Target, coenzyme PQQ synthesis protein D (PqqD): MNLNQTVIFVETVFAQKVDGEMVLLDMESENYFGLDEVGTAIWQAMQEYGTLQEVFNALLEQYAVEEEVLKKDLSDFVDKLVESGLVEVKEN

Starting antibody Fv, numbered sequentially along each chain: VH: QVQLVQSGAEVKKPGSSVKVSCKASGYTSRTDIYEWVRQAPGQGLEWMGIILPGLGKTDYNQRFKGRVTITADESTSTAYMELSSLRSEDTAVYYCARKKRPKVPVLDLWGQGTLVTVSS VL: DIVMTQTPLSLSVTPGQPASISCRSSQSLLYGYGQNLLHWYLQKPGQSPQLLIYEASNRFSGVPDRFSGSGSGTDFTLKISRVEAEDVGVYYCMQQLQTPLTFGQGTKLEIK

Predicted structure:
């Protein structure tokens, strides 16, 4: 993961917040994925901000978390979403 | 072609419960999402709740404050909505709805509705 | 909860004339970079709701092209370019961004 990247939401993946947690439905694979509270916060930040750097900065200000911990958690989350085909990333 | 067929109309007394069924025919999937919406006479549409059977996840409109329970039986492709402690203001047509798979991510498939009348 | 406010609540239209219905949400309905999780339904007398427009602006299959949707974020509009007798019923906007799913109050369209 590179903080200069921007997340591209896959058009066949439908997202809906259910009881405070994001549910992702992949219409092509016919699978759905539940995000926990932290994953939901990251997903929503990715929808609001442009680059992953902006997402990181917003999450760092919003949560009392160590910078290196947040960087790793954000990287792991995005990498997992890319591996699962739920998002794509592009360079700016 | 998928249809949602609901159970028939019911007349209930205050304080009792009602359980409405919604059977899907045609193609069904473990990713099917069922939602329930009601409409009191002359009133608008009111969302009641959702079940995602593949995640074991439900959510309910807080206005019902624990009176509603939504379940699904994948083996029979049937969703159920149970509303307890019925009041006269629960008189309504109850609809089940589902996403039509796989092309549209929105509730485009609705059952015919089930009239529940709660009379003292 | 996301509050959906619909105006007008009633509309009486001469056949062949345009109609416009407004829907406002209490928070943004944007998903991703351009998708608004706002949908329009028509409920004809005695029938279940039927989908007209999904994601603010996309006509559902079989919906006549006289129906169009526009708007983004919190403000949305459904337009009928030329109202026909078959368009009679109650129109609802609905958000599908998060539970509870919420509808506007409805706009009853009648022919005058």
């Amino acid at each position: 993961m590179n903080l200069n990247q921007t997340v591209i939401f896959v058009e066949t993946v439908f997202a809906q917040k259910v009881d405070g947690e994001m549910v992702l439905l992949d219409m092509e694979s016919e699978n759905y994925f539940g995000l926990d509270e932290v994953g939901t916060a990251i997903w929503q930040a990715m929808q609001e901000y442009g680059t992953l750097q902006e997402v990181f900065n917003a999450l760092l200000e919003q949560y009392a978390v160590e910078e290196e911990v947040l960087k790793k958690d954000l990287s792991d989350f995005v990498d997992k979403l890319v591996e699962s085909g739920l998002v794509e990333v592009k360079e700016n | 072609q998928v249809q949602l067929v609901q159970s028939g109309a019911e007349v209930k007394k205050p304080g009792s419960s009602v359980k409405v069924s919604c059977k899907a025919s045609g193609y069904t999937s473990r990713t099917d999402i069922y939602e329930w919406v009601r409409q009191a006479p002359g009133q608008g549409l009111e969302w009641m709740g959702i079940i995602l059977p593949g995640l074991g996840k439900t959510d309910y409109n807080q206005r019902f404050k624990g009176r509603v329970t939504i379940t699904a039986d994948e083996s029979t492709s049937t969703a159920y909505m149970e509303l307890s402690s019925l009041r006269s203001e629960d008189t309504a047509v109850y609809y089940c709805a589902r996403k039509k798979r796989p092309k549209v991510p929105v509730l485009d498939l609705w059952g015919q509705g089930t009239l529940v009348t709660v009379s003292s | 909860d996301i509050v959906m406010t619909q105006t007008p609540l009633s509309l009486s239209v001469t056949p062949g004339q345009p109609a416009s219905i407004s829907c406002r949400s209490s928070q943004s309905l944007l998903y991703g970079y351009g998708q608004n999780l706002l949908h329009w339904y028509l409920q004809k007398p005695g029938q279940s709701p039927q989908l007209l427009i999904y994601e603010a602006s996309n006509r559902f299959s079989g919906v006549p092209d006289r129906f169009s949707g526009s708007g983004s974020g919190t403000d949305f509009t459904l337009k009928i370019s030329r109202v026909e007798a078959e368009d009679v019923g109650v129109y609802y906007c609905m958000q599908q961004l998060q539970t509870p799913l919420t509808f506007g109050q409805g706009t009853k369209l009648e022919i005058k």

All structures and changes in binding described here are computed predictions, not measurements.

## VL L30→T

VL L30→T is predicted to be harmless, scoring about level with the starting design, which remains the template. Neither leucine nor threonine makes a lasting contact with the target from this CDR-L1 position, which probably explains why a smaller, more polar side chain is tolerated.

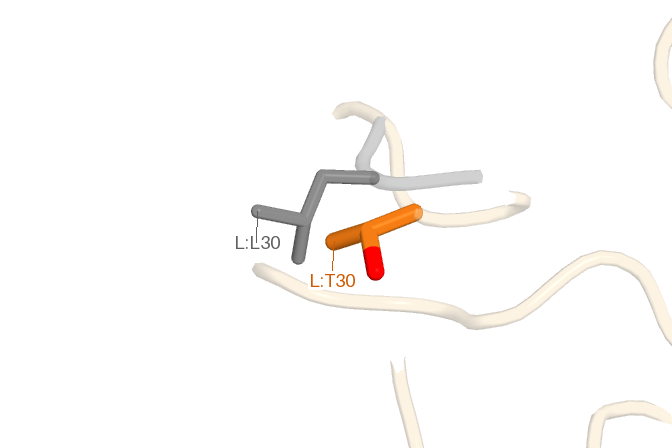
VL L30→T, with the old side chain in gray and the new one in orange; target residues, blue in other close-ups, are too distant to be drawn. Only one of the repeated predictions is pictured each time, with dashes for its possible hydrogen bonds; the description keeps to bonds found in a majority of the models.

## VH K57→V

With VH K57→V, computed binding goes down sharply. The CDR-H2 lysine lies against target V18 and V23 and forms a salt bridge with target E21, making use of both its hydrocarbon stem and its charged tip. Valine has neither the reach nor the charge. The variant cannot be placed reliably on the target, so attributing the decline to the lost salt bridge is an inference.

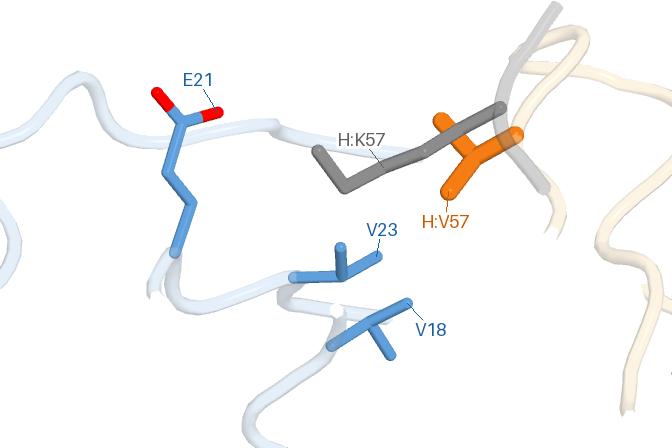
VH K57→V beside target V18, E21 and V23.

## VL Y31→L

VL Y31→L performs about as well as the template in silico and is not retained. The CDR-L1 tyrosine hydrogen-bonds to the backbone of target V13 and rests against target A15, W43 and Q47, whereas leucine only grazes A15 and Q47. Elsewhere, VH R30 gains a hydrogen bond to target N31, and VH R101 loses its packing with target E30. The tyrosine contacts may contribute little, or their loss may be offset.

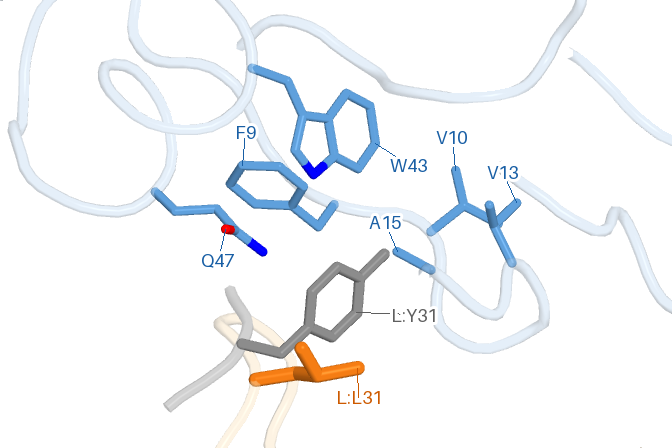
VL Y31→L among target residues including V13, A15, W43 and Q47.

## VL T99→Y

VL T99→Y is favored by the calculation, and this variant becomes the template. In CDR-L3, threonine pairs backbone to backbone with target K17, contacts target V18 and hydrogen-bonds to the backbone of target D19. Tyrosine instead hydrogen-bonds to target Q16 and lies across Q16 and V18. A ring with a polar tip plausibly suits this mixed polar and nonpolar stretch of strand.

Other contacts also change. VH I33, VH L55 and VL Y31 gain packing with target L25, G34 and F14, respectively. VL Y31 leaves target A15 and Q47, and VL L97 loses its backbone bond with target K17.

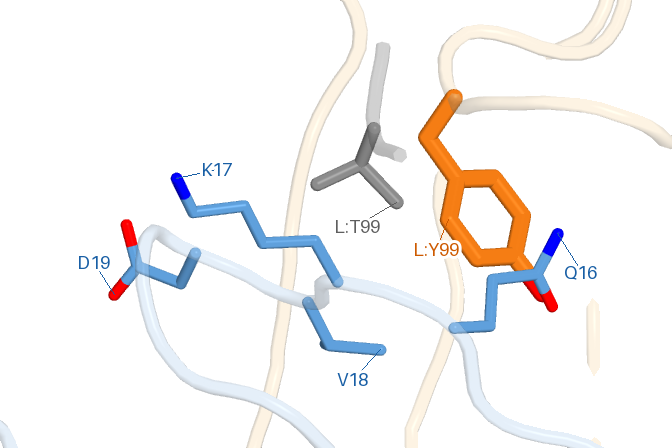
VL T99→Y alongside target Q16, K17, V18 and D19.

## VH D59→Y/K103→I

VH D59→Y/K103→I is strongly disfavored by the calculation. In the template, VH D59 of CDR-H2 contacts target V18 and D19 and hydrogen-bonds to the D19 backbone, despite the closeness of their negative charges. VH K103 of CDR-H3 only brushes target M27. The variant yields no dependable model of the complex. The more engaged aspartate is the likelier source of the loss, but the mutations are not separated here.

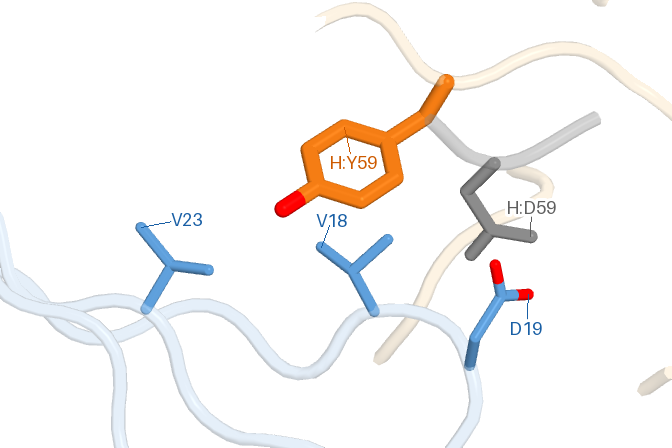
VH D59→Y near target V18, D19 and V23.

## VH K99→I/VL Q98→H

Computed binding goes up with VH K99→I/VL Q98→H, and both mutations join the template. In CDR-H3, the lysine makes only glancing contact with target Q16, while isoleucine settles against target M27, a reasonable hydrophobic pairing. VL residue 98 stays at the fringe of target Q16 as either glutamine or histidine.

The binder also shifts. VH S29 gains a hydrogen bond to target E30, VH T31 trades target N31 for L25, VH I33 trades target Y32 for F14, and VH L52 leaves target V23. The benefit cannot be assigned to either mutation alone.

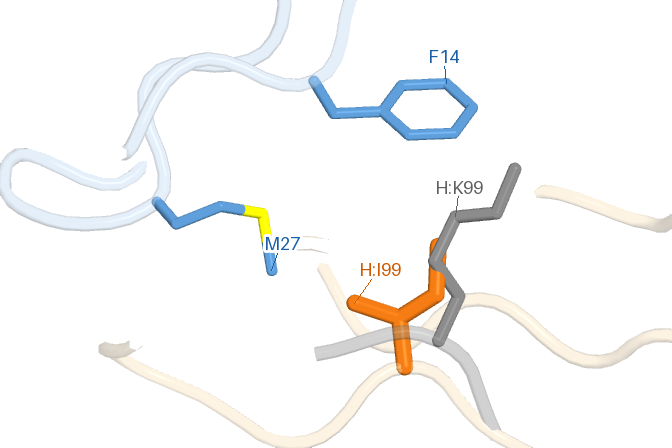
VH K99→I with target F14 and M27, the earlier binder superimposed on the new pose.

## VH I50→W/D59→L

VH I50→W/D59→L underperforms the template in silico by a wide margin. In CDR-H2, VH I50 lightly touches target F14 and V18, while VH D59 contacts target V18 and bonds to the backbone of target D19. No reliable binding arrangement emerges for the variant. Tryptophan could crowd the interface, and the leucine side chain cannot hydrogen-bond, so either or both may be responsible.

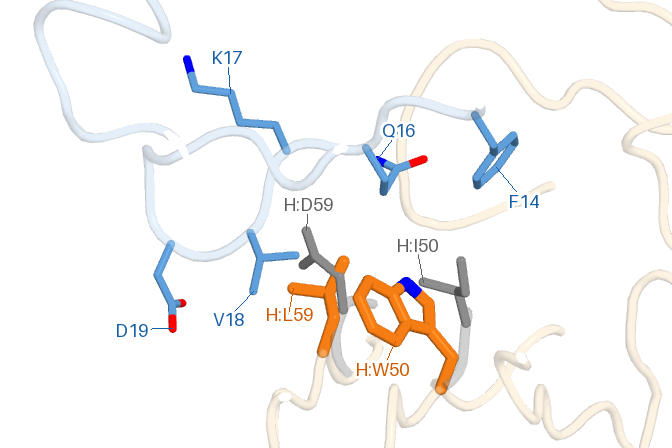
VH I50→W/D59→L facing target F14, Q16, K17, V18 and D19.

## VH K57→E

VH K57→E is predicted to be very harmful. The template lysine forms its salt bridge with target E21 and lies against target V23; with glutamate, the placement of the binder is uncertain. Reversing the charge would put one acid near another. Since neutral valine also fares badly, the position appears to need the long, positively charged side chain, and merely avoiding repulsion seems insufficient.

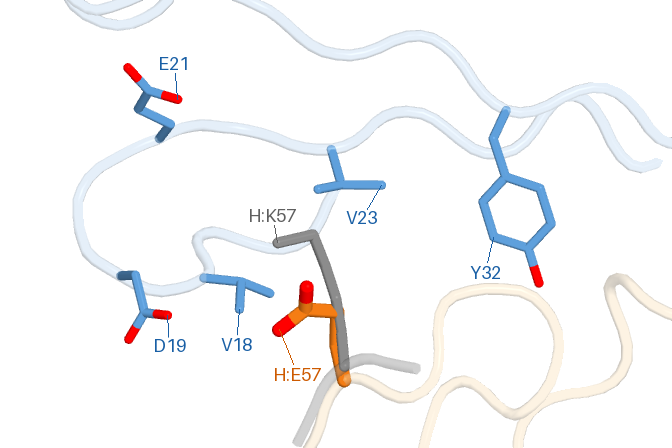
VH K57→E with target V18, D19, E21, V23 and Y32.

## VL Y33→N

VL Y33→N leaves computed binding essentially unchanged, and the template keeps tyrosine. The CDR-L1 ring rests on target T6 in the current template, and the smaller asparagine contacts target I8 instead. This part of the interface does not seem to depend on a large aromatic surface.

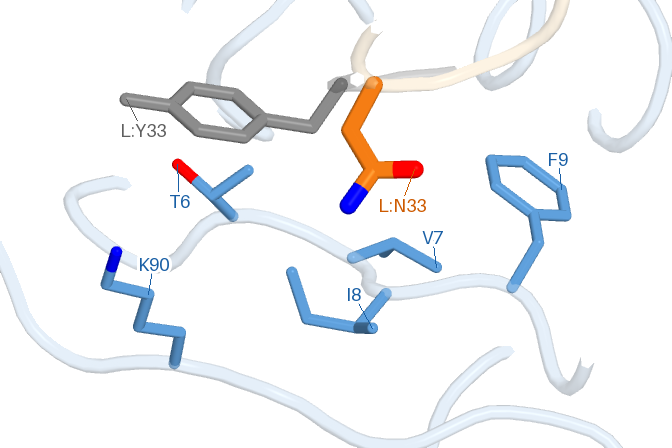
VL Y33→N near target T6, V7, I8, F9 and K90.

## VL Y99→H

The calculation strongly disfavors VL Y99→H. Tyrosine lies against target Q16 in the template. Histidine keeps that contact and adds hydrogen bonds to target Q16 and the backbone of target K17, while VH L52 regains target V23. These contacts do not explain the decline, and they show that extra modelled hydrogen bonds need not improve predicted binding.

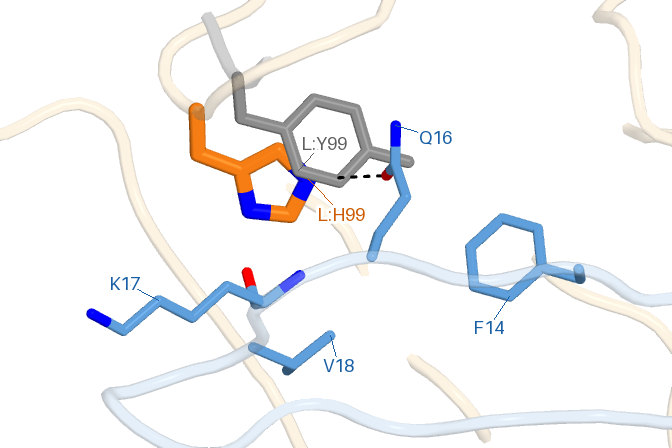
VL Y99→H beside target F14, Q16, K17 and V18.

## VL L97→I

VL L97→I is neutral in silico and is not carried forward. Both isomers make only marginal contact with target Q16 from CDR-L3. Moving the branch point of such a lightly engaged side chain presumably changes little for the target.

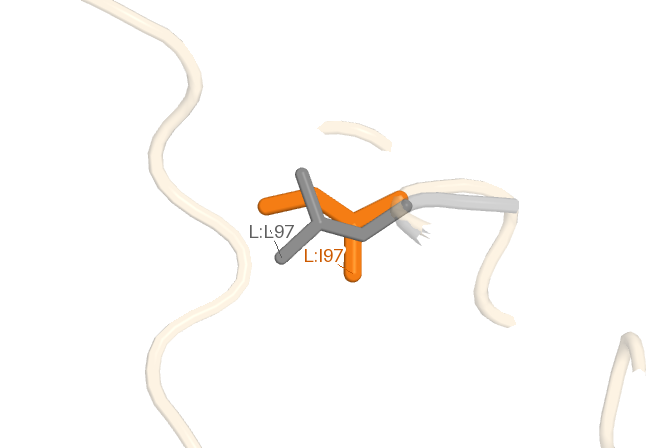
VL L97→I, with no target residue near enough to be drawn.

## VH D59→N

Computed binding goes down steeply with VH D59→N. The template aspartate contacts target V18 and hydrogen-bonds to the backbone of target D19, whereas the variant has no trustworthy docked structure. Asparagine is almost the same size and would remove any repulsion from target D19, yet it is no substitute. The carboxylate itself therefore seems important, perhaps as a stronger hydrogen-bond acceptor. This reading also fits the paired mutations that place tyrosine or leucine here.

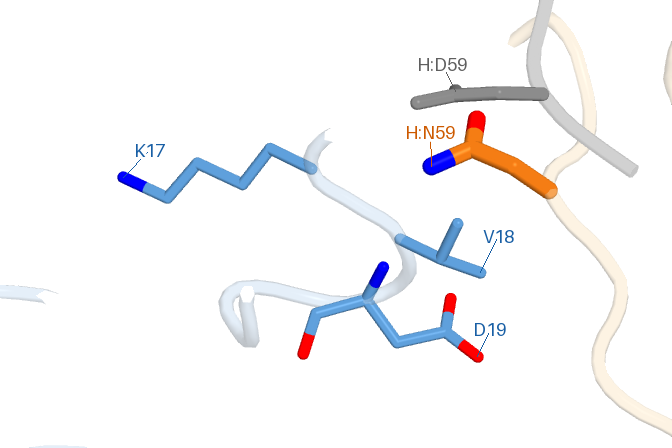
VH D59→N next to target K17, V18 and D19.

## VH T31→V

VH T31→V is predicted to be harmless but brings no clear gain, so the template stands. Threonine and valine have similar shapes, and both sit against target L25 and E30 from CDR-H1. Neighboring VH R30 gains a hydrogen bond to the backbone of target E30. The threonine hydroxyl appears dispensable.

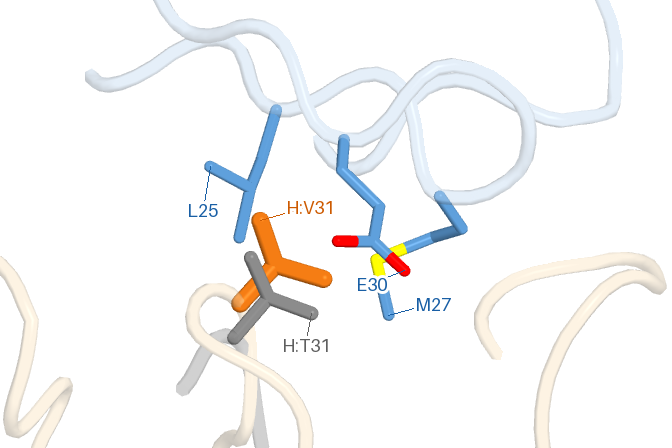
VH T31→V with target L25, M27 and E30.

## VL Y33→F

The calculation neither favors nor disfavors VL Y33→F, and the mutation is not kept. Tyrosine contacts target T6, while phenylalanine has no persistent partner. The binder moves, so that VH T31 exchanges target L25 for N31 and VH I33 exchanges target F14 for Y32. VH L52 regains target V23, and VH S29 loses its bond to target E30. As with asparagine, the result suggests that VL residue 33 contributes little.

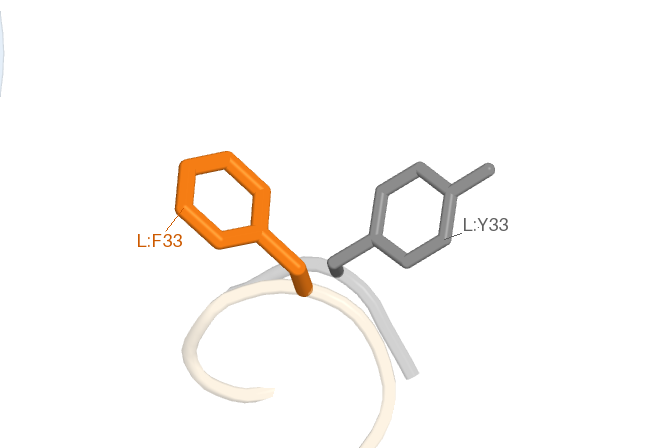
VL Y33→F, with the earlier binder superimposed on the new pose and no target residue within drawing range.

## VL Y99→W

VL Y99→W greatly underperforms in silico. Tryptophan spreads over target Q16, K17 and V18, where the template tyrosine contacts Q16. In addition, VH T31 meets target N31, and target Y32 gains packing from VH L52 and a hydrogen bond from the backbone of VH D32. The added contacts do not account for the loss. Because threonine, histidine and tryptophan all trail tyrosine, its particular length and hydroxyl placement may be what suits the site.

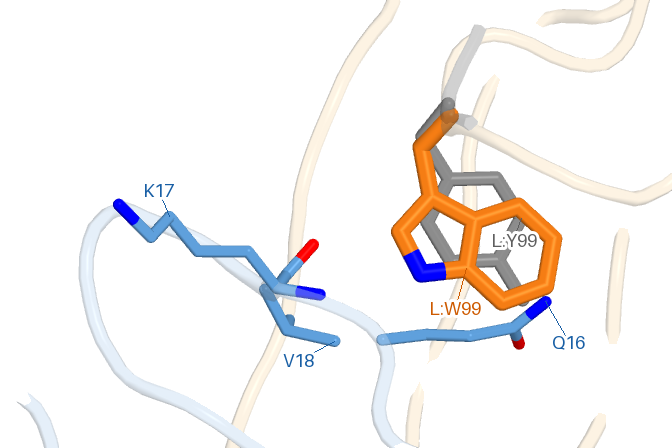
VL Y99→W with target Q16, K17 and V18, the earlier binder overlaid on the new pose.

## VL G32→I

VL G32→I is predicted to be helpful and enters the template. The CDR-L1 glycine forms a backbone-to-backbone hydrogen bond with target Q47, which isoleucine only skims. The binder repositions: VH R30 hydrogen-bonds to target N31, VH D32 hydrogen-bonds to target Y32, and VH I33 moves from target F14 and L25 onto Y32. VH L52 loses contact with target V18.

The local contact does not explain the gain. Replacing flexible glycine with a branched residue may reshape the loop and encourage an orientation that suits CDR-H1.

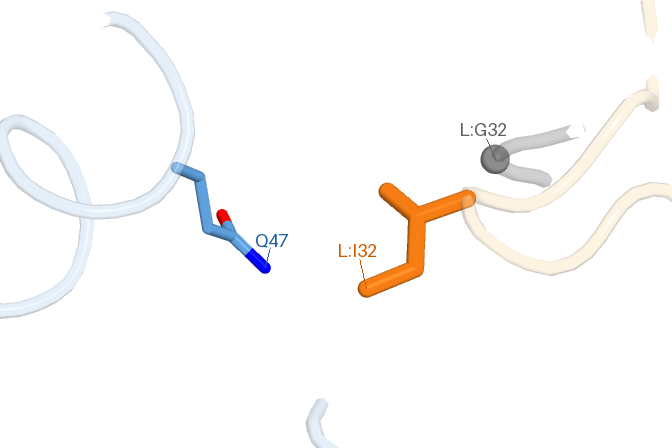
VL G32→I near target Q47, the earlier binder overlaid on the new pose.

## VH P102→E/K103→F

VH P102→E/K103→F is disfavored by the calculation and is not retained. In CDR-H3, proline sits against target M27 and E30, whereas glutamate only grazes M27. VH residue 103 scarcely reaches target M27 as either lysine or phenylalanine. The hydrogen bonds from VH R30 to target N31 and from VH D32 to target Y32 disappear. VH T31 moves from target L25 to N31 and Y32, and VH L52 regains target V18.

Losing the rigid proline and introducing an acid near target E30 could both be costly, although neither mutation is tested alone.

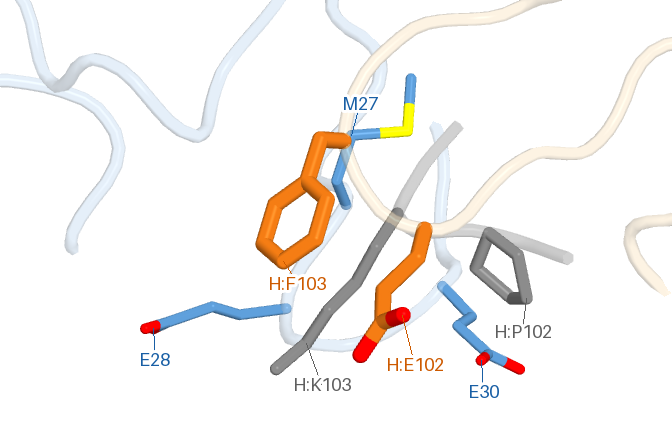
VH P102→E/K103→F beside target M27, E28 and E30.

## Final design and target preferences

The best design carries VH K99→I and VL G32→I/Q98→H/T99→Y. It far outperforms the starting design in silico, and its interface is modelled with confidence.

Final sequence: VH: QVQLVQSGAEVKKPGSSVKVSCKASGYTSRTDIYEWVRQAPGQGLEWMGIILPGLGKTDYNQRFKGRVTITADESTSTAYMELSSLRSEDTAVYYCARIKRPKVPVLDLWGQGTLVTVSS VL: DIVMTQTPLSLSVTPGQPASISCRSSQSLLYIYGQNLLHWYLQKPGQSPQLLIYEASNRFSGVPDRFSGSGSGTDFTLKISRVEAEDVGVYYCMQQLHYPLTFGQGTKLEIK

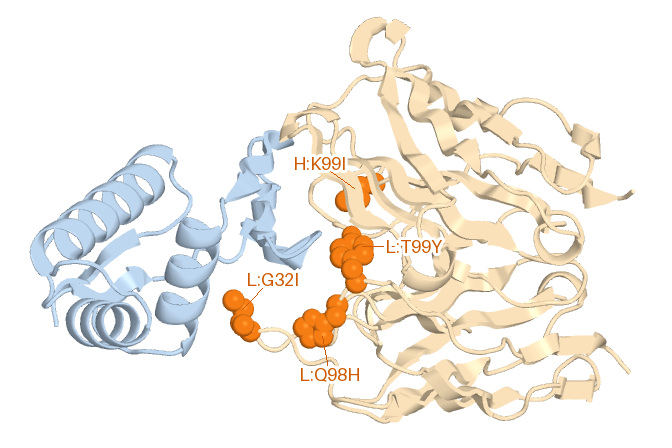
The final complex, with the target in pale blue, the binder in pale orange and side chains that differ from the start as orange spheres.

The predictions favor a binder that covers the hydrophobic side chains of the PqqD strands and bonds to the polar groups around them. In the final model, VH I33, L52 and L55 gather around target Y32, with the leucines also covering target V23. VH P105 and VL Y31, L37 and Q96 surround target F14, and VH P102 and P105 meet target M27. CDR-H1 adds hydrogen bonds to target E30, N31 and Y32. Most of these binder positions are not tested by mutation.

The clearest preferences lie opposite target Q16 to E21. The calculation favors a long, positive lysine at VH 57 for target E21, an aspartate at VH 59 for the backbone of target D19, and a tyrosine at VL 99 against target Q16 and V18. It also favors isoleucine at VL 32 and the pairing of VH I99 with VL H98, possibly through their effect on orientation. VL 30, 31, 33 and 97 and VH 31 tolerate the substitutions tried, without clear benefit.

The predictions argue against removing the charge at VH 57 or VH 59, even though the latter sits near a like charge. They also disfavor replacing VL Y99 with histidine or tryptophan, despite the added contacts, and introducing VH P102→E/K103→F beside target M27 and E30.